Q: The target is a glyoxalase/bleomycin resistance protein/dioxygenase from Alphaproteobacteria: MRGVRLDHATINTNTLEDTIAFYSHFLNLTPGWRPDFGFPGAWLYPADGDYAIVHLIQTAPADQGGMFDHVAFRGENLPAYLAKLDARGGWFQAQAVPGTPFTQVHHYDPNGVKIEVAFEEPLDQSSPTWGE

The starting minibinder has 94 residues: GIRELLKLKDPNAREAARKLLELEKAINKAIEEAKRVETIKELKRVYRRPFKLFEETIKYIDRNGVSEINVIRAYKRLRRKIYLHFFRAEKRLQ

A model of the two together, with the target as the first chain:
Amino acid sequence: MRGVRLDHATINTNTLEDTIAFYSHFLNLTPGWRPDFGFPGAWLYPADGDYAIVHLIQTAPADQGGMFDHVAFRGENLPAYLAKLDARGGWFQAQAVPGTPFTQVHHYDPNGVKIEVAFEEPLDQSSPTWGE
Amino acid sequence: GIRELLKLKDPNAREAARKLLELEKAINKAIEEAKRVETIKELKRVYRRPFKLFEETIKYIDRNGVSEINVIRAYKRLRRKIYLHFFRAEKRLQ
Repeated sequence: MRGVRLDHATINTNTLEDTIAFYSHFLNLTPGWRPDFGFPGAWLYPADGDYAIVHLIQTAPADQGGMFDHVAFRGENLPAYLAKLDARGGWFQAQAVPGTPFTQVHHYDPNGVKIEVAFEEPLDQSSPTWGE
Repeated sequence: GIRELLKLKDPNAREAARKLLELEKAINKAIEEAKRVETIKELKRVYRRPFKLFEETIKYIDRNGVSEINVIRAYKRLRRKIYLHFFRAEKRLQ
């Protein structure tokens, strides 16, 4: 018996264009086809995929943020990702996950959504860190 | 506002609120100063203090298990504010 798989994350935003630009710049997710739901939004697609994994709905962001903590993506080329973050200068954190081959990077989108990107790559001691 | 949270009974919640008040002031100052910057290097310099305070506040909340709902709501509100305005300033400079 198969379980389920994660299909997508939906993010509420009142700054749709800034949010699209964020996910395009950092995650290479770009808008594509979206059904006509009758309200503004975007469906964001990976560069080499035909399935939207992030959905944006333009509305007022939820107060308080609820119990949901973050969304996580799988990335490739950790050094290039860290270079993008370093070039921007906002806070981020990169951390090797003990006992695994993974490195996790955390930062935030323009709506305050906590973003994690997991890389099956080691964290080099020469990698940029925030504040250095 | 955040100043009202300084009346909370839990001393760890009060200290987190004090950090959030300082963070809010630093964010507001950075937003104003960023209006006059002309390069990404200058923008990063202007935002260094609020992001440092942001890091210190996260660590304090986490280390001390601060769970007071209104402190957490204020933290998330300031988290959204700093990132939104930082990214808008960066976009303007491109």

Where do they meet?

A: Binder helices 3 and 4 lie across target W91, Y108, P110 and W130, along with the G89 and G90 backbone. The site also includes the target's acidic D18 and D63. All structures and outcomes here are computed, with no affinity measurements behind them.

Q: What does the binder mutation R73E do?

A: The modelled interaction gets weaker. R73, on helix 4, forms a salt bridge with target D63 and rests against Q64. The variant cannot be placed reliably, but glutamate would plausibly repel that aspartate.

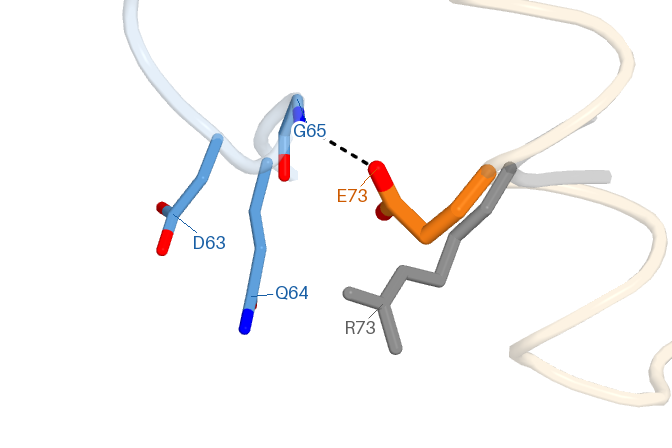
R73E near target D63, Q64 and G65, with the old side chain gray, the new one orange and target residues blue. Here and below, any dashes link polar atoms that lie close in one sampled model; only those that persist from model to model count as bonds in the text.

Q: And the opposite charge swap, E55K?

A: The predicted effect is strongly negative. E55, on helix 3, lies against target W91 and W130. Lysine may suit the space by these tryptophans poorly, though there is no dependable structure to show why.

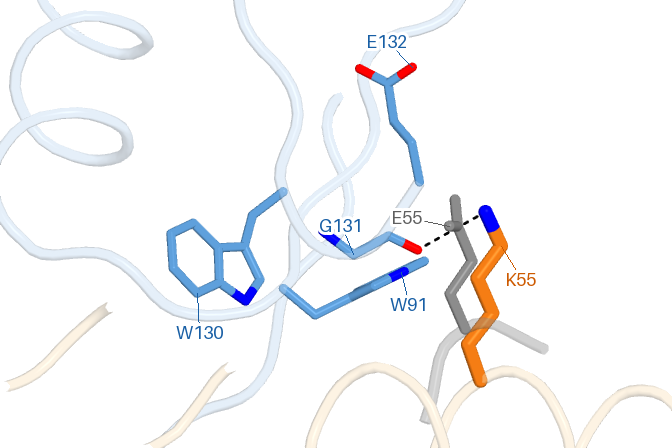
E55K beside target W91 and W130.

Q: What about I58Y?

A: It is expected to hurt. I58 makes a hydrophobic contact from helix 3 to target W91. The larger tyrosine might crowd that spot, but its placement is uncertain.

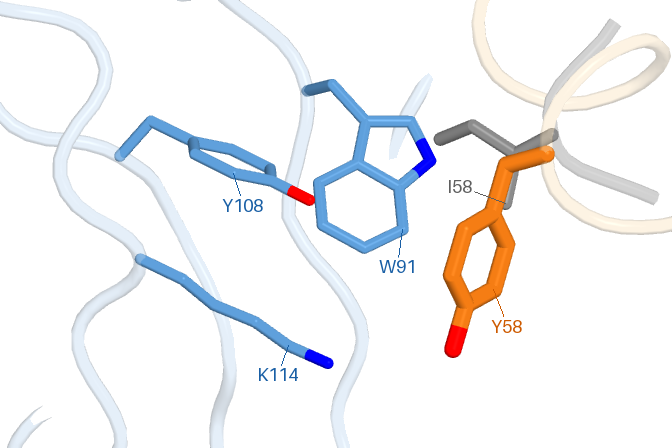
I58Y with target W91, Y108 and K114.

Q: How does Y83F fare?

A: It is predicted to be beneficial, and the variant becomes the parent sequence. On helix 4, Y83 hydrogen-bonds to the target's W91 backbone and touches Y108. Phenylalanine gives up that bond and packs against both residues, while binder E55 shifts from packing against W91 to hydrogen-bonding with it. This aromatic patch seems to prefer a ring without a hydroxyl to accommodate.

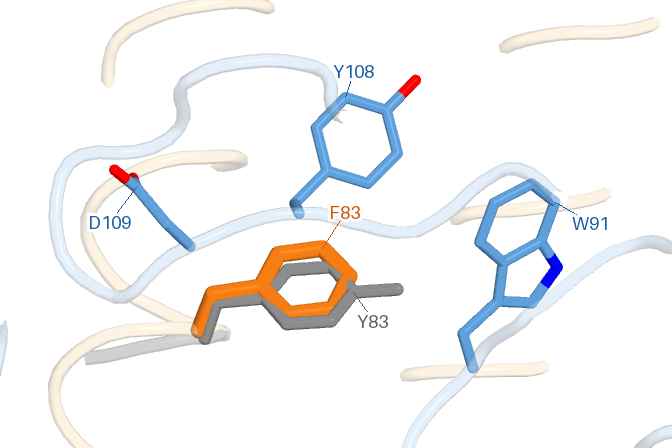
Y83F beside target W91 and Y108.

Q: What happens with I40F and F51I together?

A: The modelled interaction gets much weaker. Both sit on helix 3, where I40 only grazes target A87 and R88, but F51 nestles against G90, W91 and W130. Losing that broad ring is a likely cause, although the mutations are not separated and the resulting complex is uncertain.

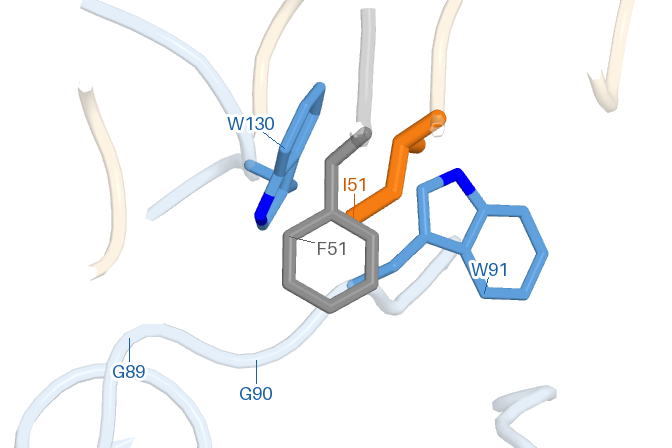
F51I among target G90, W91 and W130.

Q: And K44Y?

A: Its predicted effect is negative. K44, on helix 3, hydrogen-bonds to the target's D86 backbone and touches G89. Tyrosine lies against target R88 and G89 without that bond. Among other shifts, binder R80 and L84 lose packing with target N111 and P110, respectively. A flexible amine may suit the end of this target helix better than a ring.

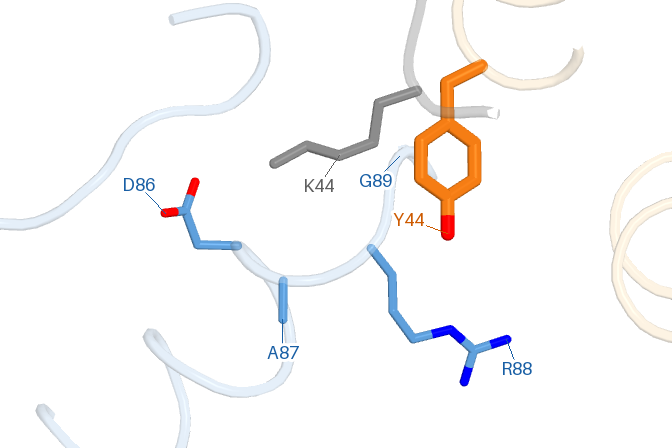
K44Y near target D86, R88 and G89.

Q: What does R48K change?

A: It is predicted to be neutral, so the parent sequence keeps arginine. R48, on helix 3, touches target G131 and hydrogen-bonds to its backbone, whereas lysine only brushes W130 and G131. That bond apparently contributes little.

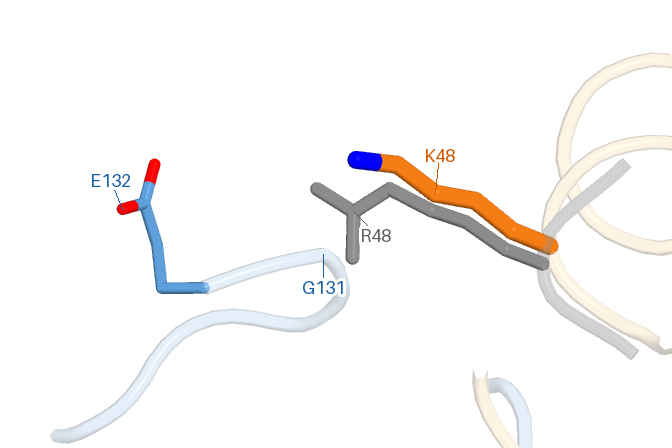
R48K beside target G131 and E132.

Q: How about F86R with R88S?

A: This helix 4 pair is expected to hurt. Binder F86 covers target R88, G89 and G90, while the binder's own R88 hydrogen-bonds to target T15 and pairs with D18. No reliable arrangement emerges. Placing a positive charge near a target arginine could be costly, as could removing the salt bridge.

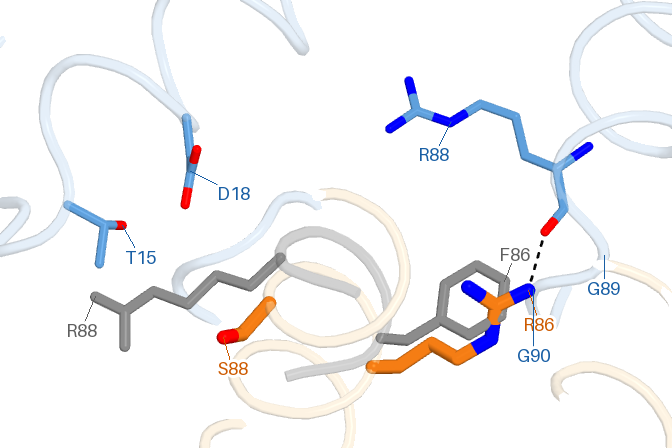
F86R and R88S with target T15, D18 and R88 to G90.

Q: And F51V with K76Y?

A: Together they weaken the modelled interaction. Valine still reaches target W91 and W130 but misses G90, and binder F54 loses W91. On helix 4, tyrosine trades K76's hydrogen bond to the target's G66 backbone for packing against Q64 and G65. Either the reduced hydrophobic coverage or the missing bond could be responsible.

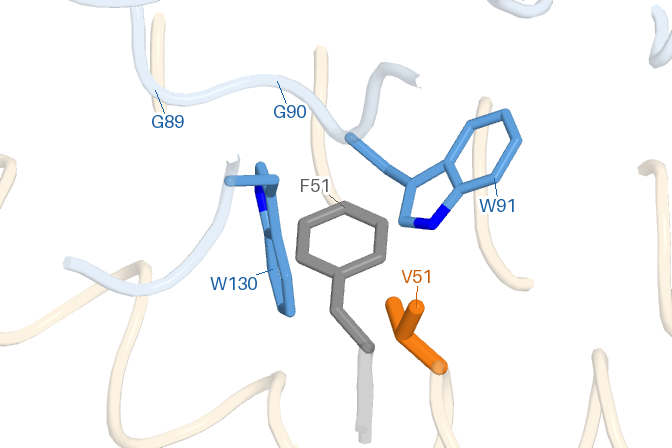
F51V facing target G90, W91 and W130.

Q: What comes of K52Y plus F87Q?

A: The combination is predicted to be highly deleterious. K52, on helix 3, only skims target W130, whereas F87, on helix 4, sits against F22 and P110. Polar glutamine probably fits that hydrophobic patch badly, but the variant has no trustworthy structure, and K52Y may contribute.

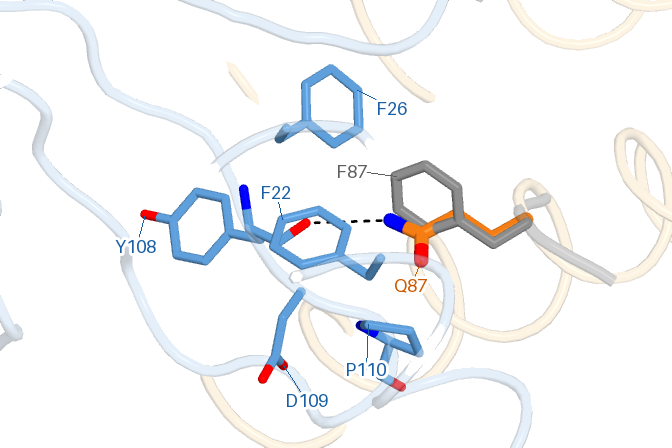
F87Q near target F22, F26 and P110.

Q: What about L84V?

A: The modelled interaction weakens. L84, on helix 4, spans target T15 and P110, while the shorter valine meets N111 instead. Hydrogen bonds from binder E55 to target W91 and binder R88 to target T15 also disappear. Leucine's reach may help seat the helix.

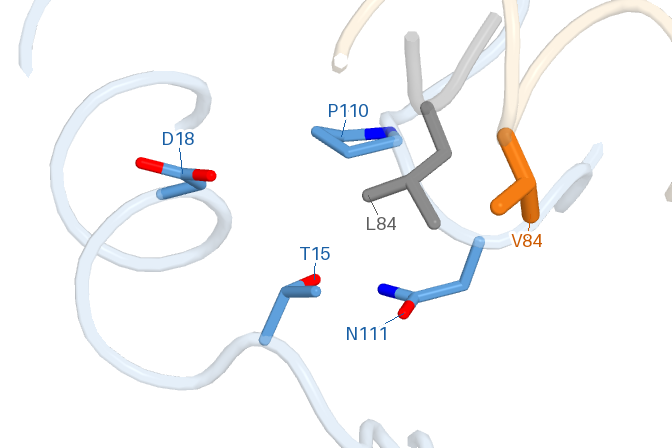
L84V among target T15, P110 and N111.

Q: And Y75R?

A: The predicted effect is negative. Y75, on helix 4, scarcely reaches target Y108, and arginine makes no lasting target contact. The same hydrogen bonds from binder E55 and R88 are lost, but the local contacts do not explain why.

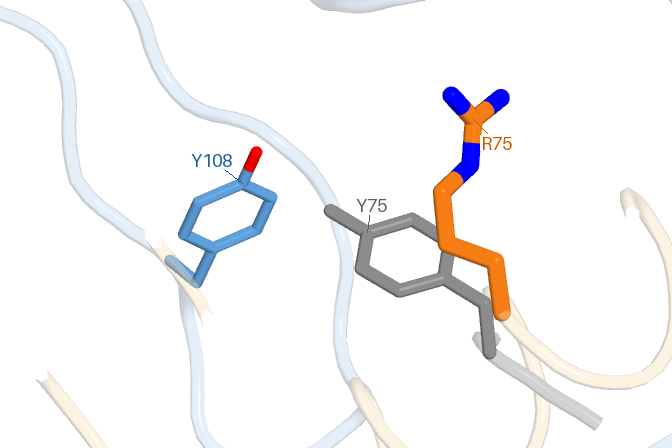
Y75R near target Y108.

Q: How does R48W turn out?

A: The modelled interaction gets stronger, and R48W joins Y83F in the parent sequence. Tryptophan stays against target G131 without the backbone hydrogen bond, and binder E55 gains a hydrogen bond to target W130. Since lysine also drops the backbone bond at no predicted cost, a broad surface against this loop may matter more.

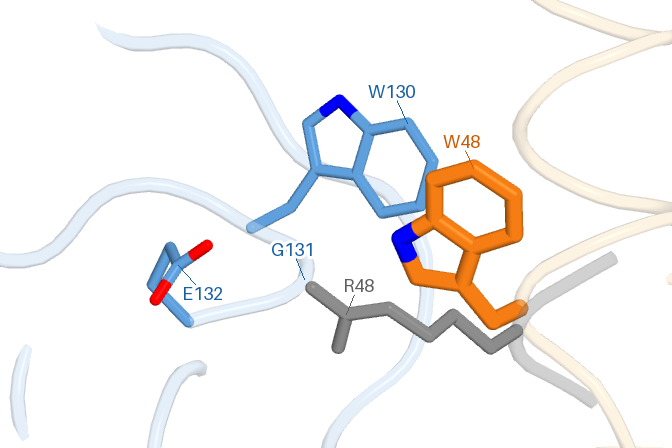
R48W beside target W130, G131 and E132.

Q: What does K76I do?

A: It is predicted to be deleterious. K76 touches target Q64 and hydrogen-bonds to the G66 backbone, while isoleucine just grazes G65. This loop seems to favor a long side chain that can reach its backbone with a donor, consistent with the earlier variant containing K76Y.

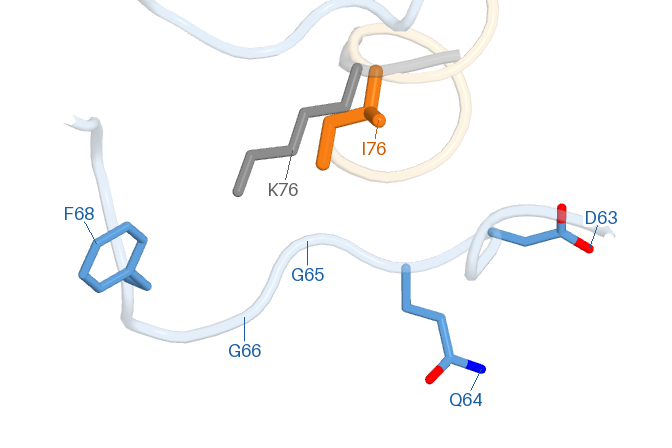
K76I along target Q64, G65 and G66.

Q: And Y75N?

A: The modelled interaction is about the same, and the mutation is not carried forward. Asparagine loses the faint contact with target Y108. Binder I58 and R79 gain packing, while R80 loses its hydrogen bond to target N14. The ring looks dispensable, so the Y75R result may reflect arginine's charge or length.

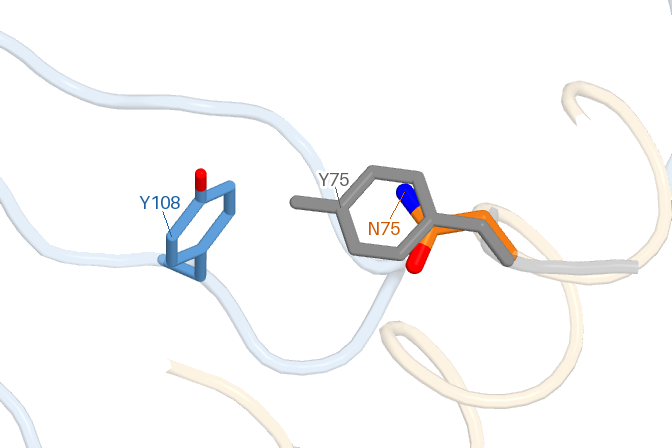
Y75N near target Y108.

Q: What about F54M with F86Y?

A: The pair is expected to hurt. On helix 3, methionine keeps F54's contact with target W91 but loses Y108. Y86 retains the packing of F86 and adds hydrogen bonds to the backbone of target R88 and G90. Despite further gains elsewhere, binder E55 loses its bonds to target W91 and W130. Losses around the aromatic patch may outweigh the additions, though neither mutation is isolated.

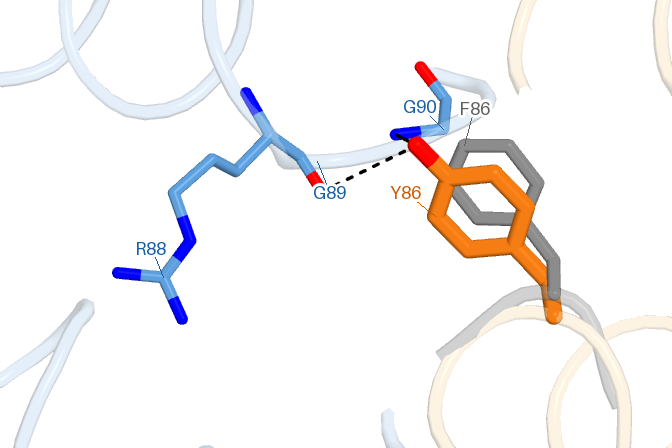
F86Y beside target R88, G89 and G90.

Q: And F86H with E90S?

A: The predicted effect is positive, and both enter the parent sequence. Histidine hydrogen-bonds to the backbone of target R88 and G89 while still touching G90. A helical turn away, serine keeps E90's contact with target R88 and adds a hydrogen bond. Binder W48, E55 and F87 also gain contacts with target W130, Q93 and F26, respectively. Compact polar groups may match this glycine-rich turn well, but the credit belongs to the pair.

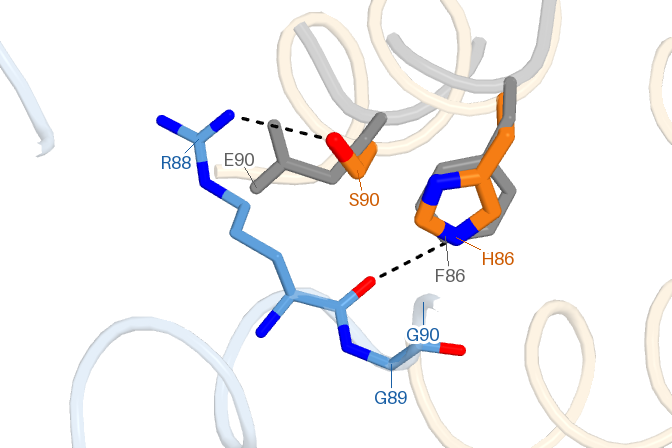
F86H and E90S with target R88, G89 and G90.

Q: Which variant ranks best overall?

A: The one carrying R48W, Y83F, F86H and E90S, whose modelled interaction is far stronger than the starting design's and whose interface is confidently predicted: GIRELLKLKDPNAREAARKLLELEKAINKAIEEAKRVETIKELKRVYWRPFKLFEETIKYIDRNGVSEINVIRAYKRLRRKIFLHHFRASKRLQ

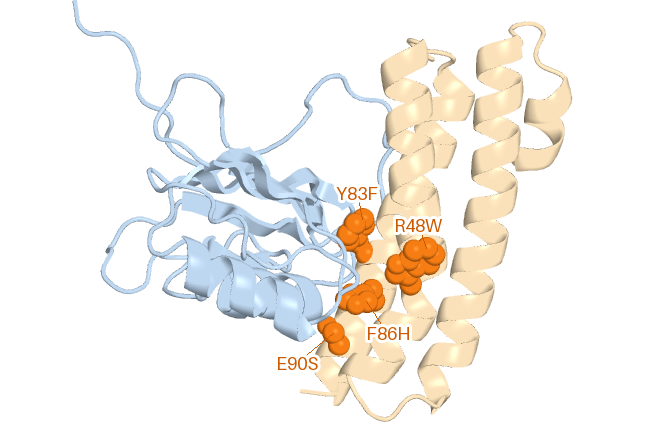
The final complex, with the target pale blue, the binder pale orange and side chains that differ from the start as orange spheres.

Q: What does this target want from a binder?

A: The predictions favor hydrophobic coverage of two patches. Against target W91, Y108 and W130, they prefer binder F83 and W48, and probably F51 and F54. Around target F22 and P110, they prefer L84 and probably F87. The evidence for positions 51, 54 and 87 comes only from paired mutations.

They also favor well-placed polar groups on the binder: E55 by the target tryptophans, R73 opposite target D63, K44 and K76 reaching the target backbone, and H86 with S90 along target R88 to G90. Binder R88 opposite target D18 is probably worth keeping too.

The predictions argue against reversing the charge at binder positions 55 or 73, putting tyrosine at 44 or 58, placing arginine at 75, or shrinking the side chains that cover the hydrophobic patches.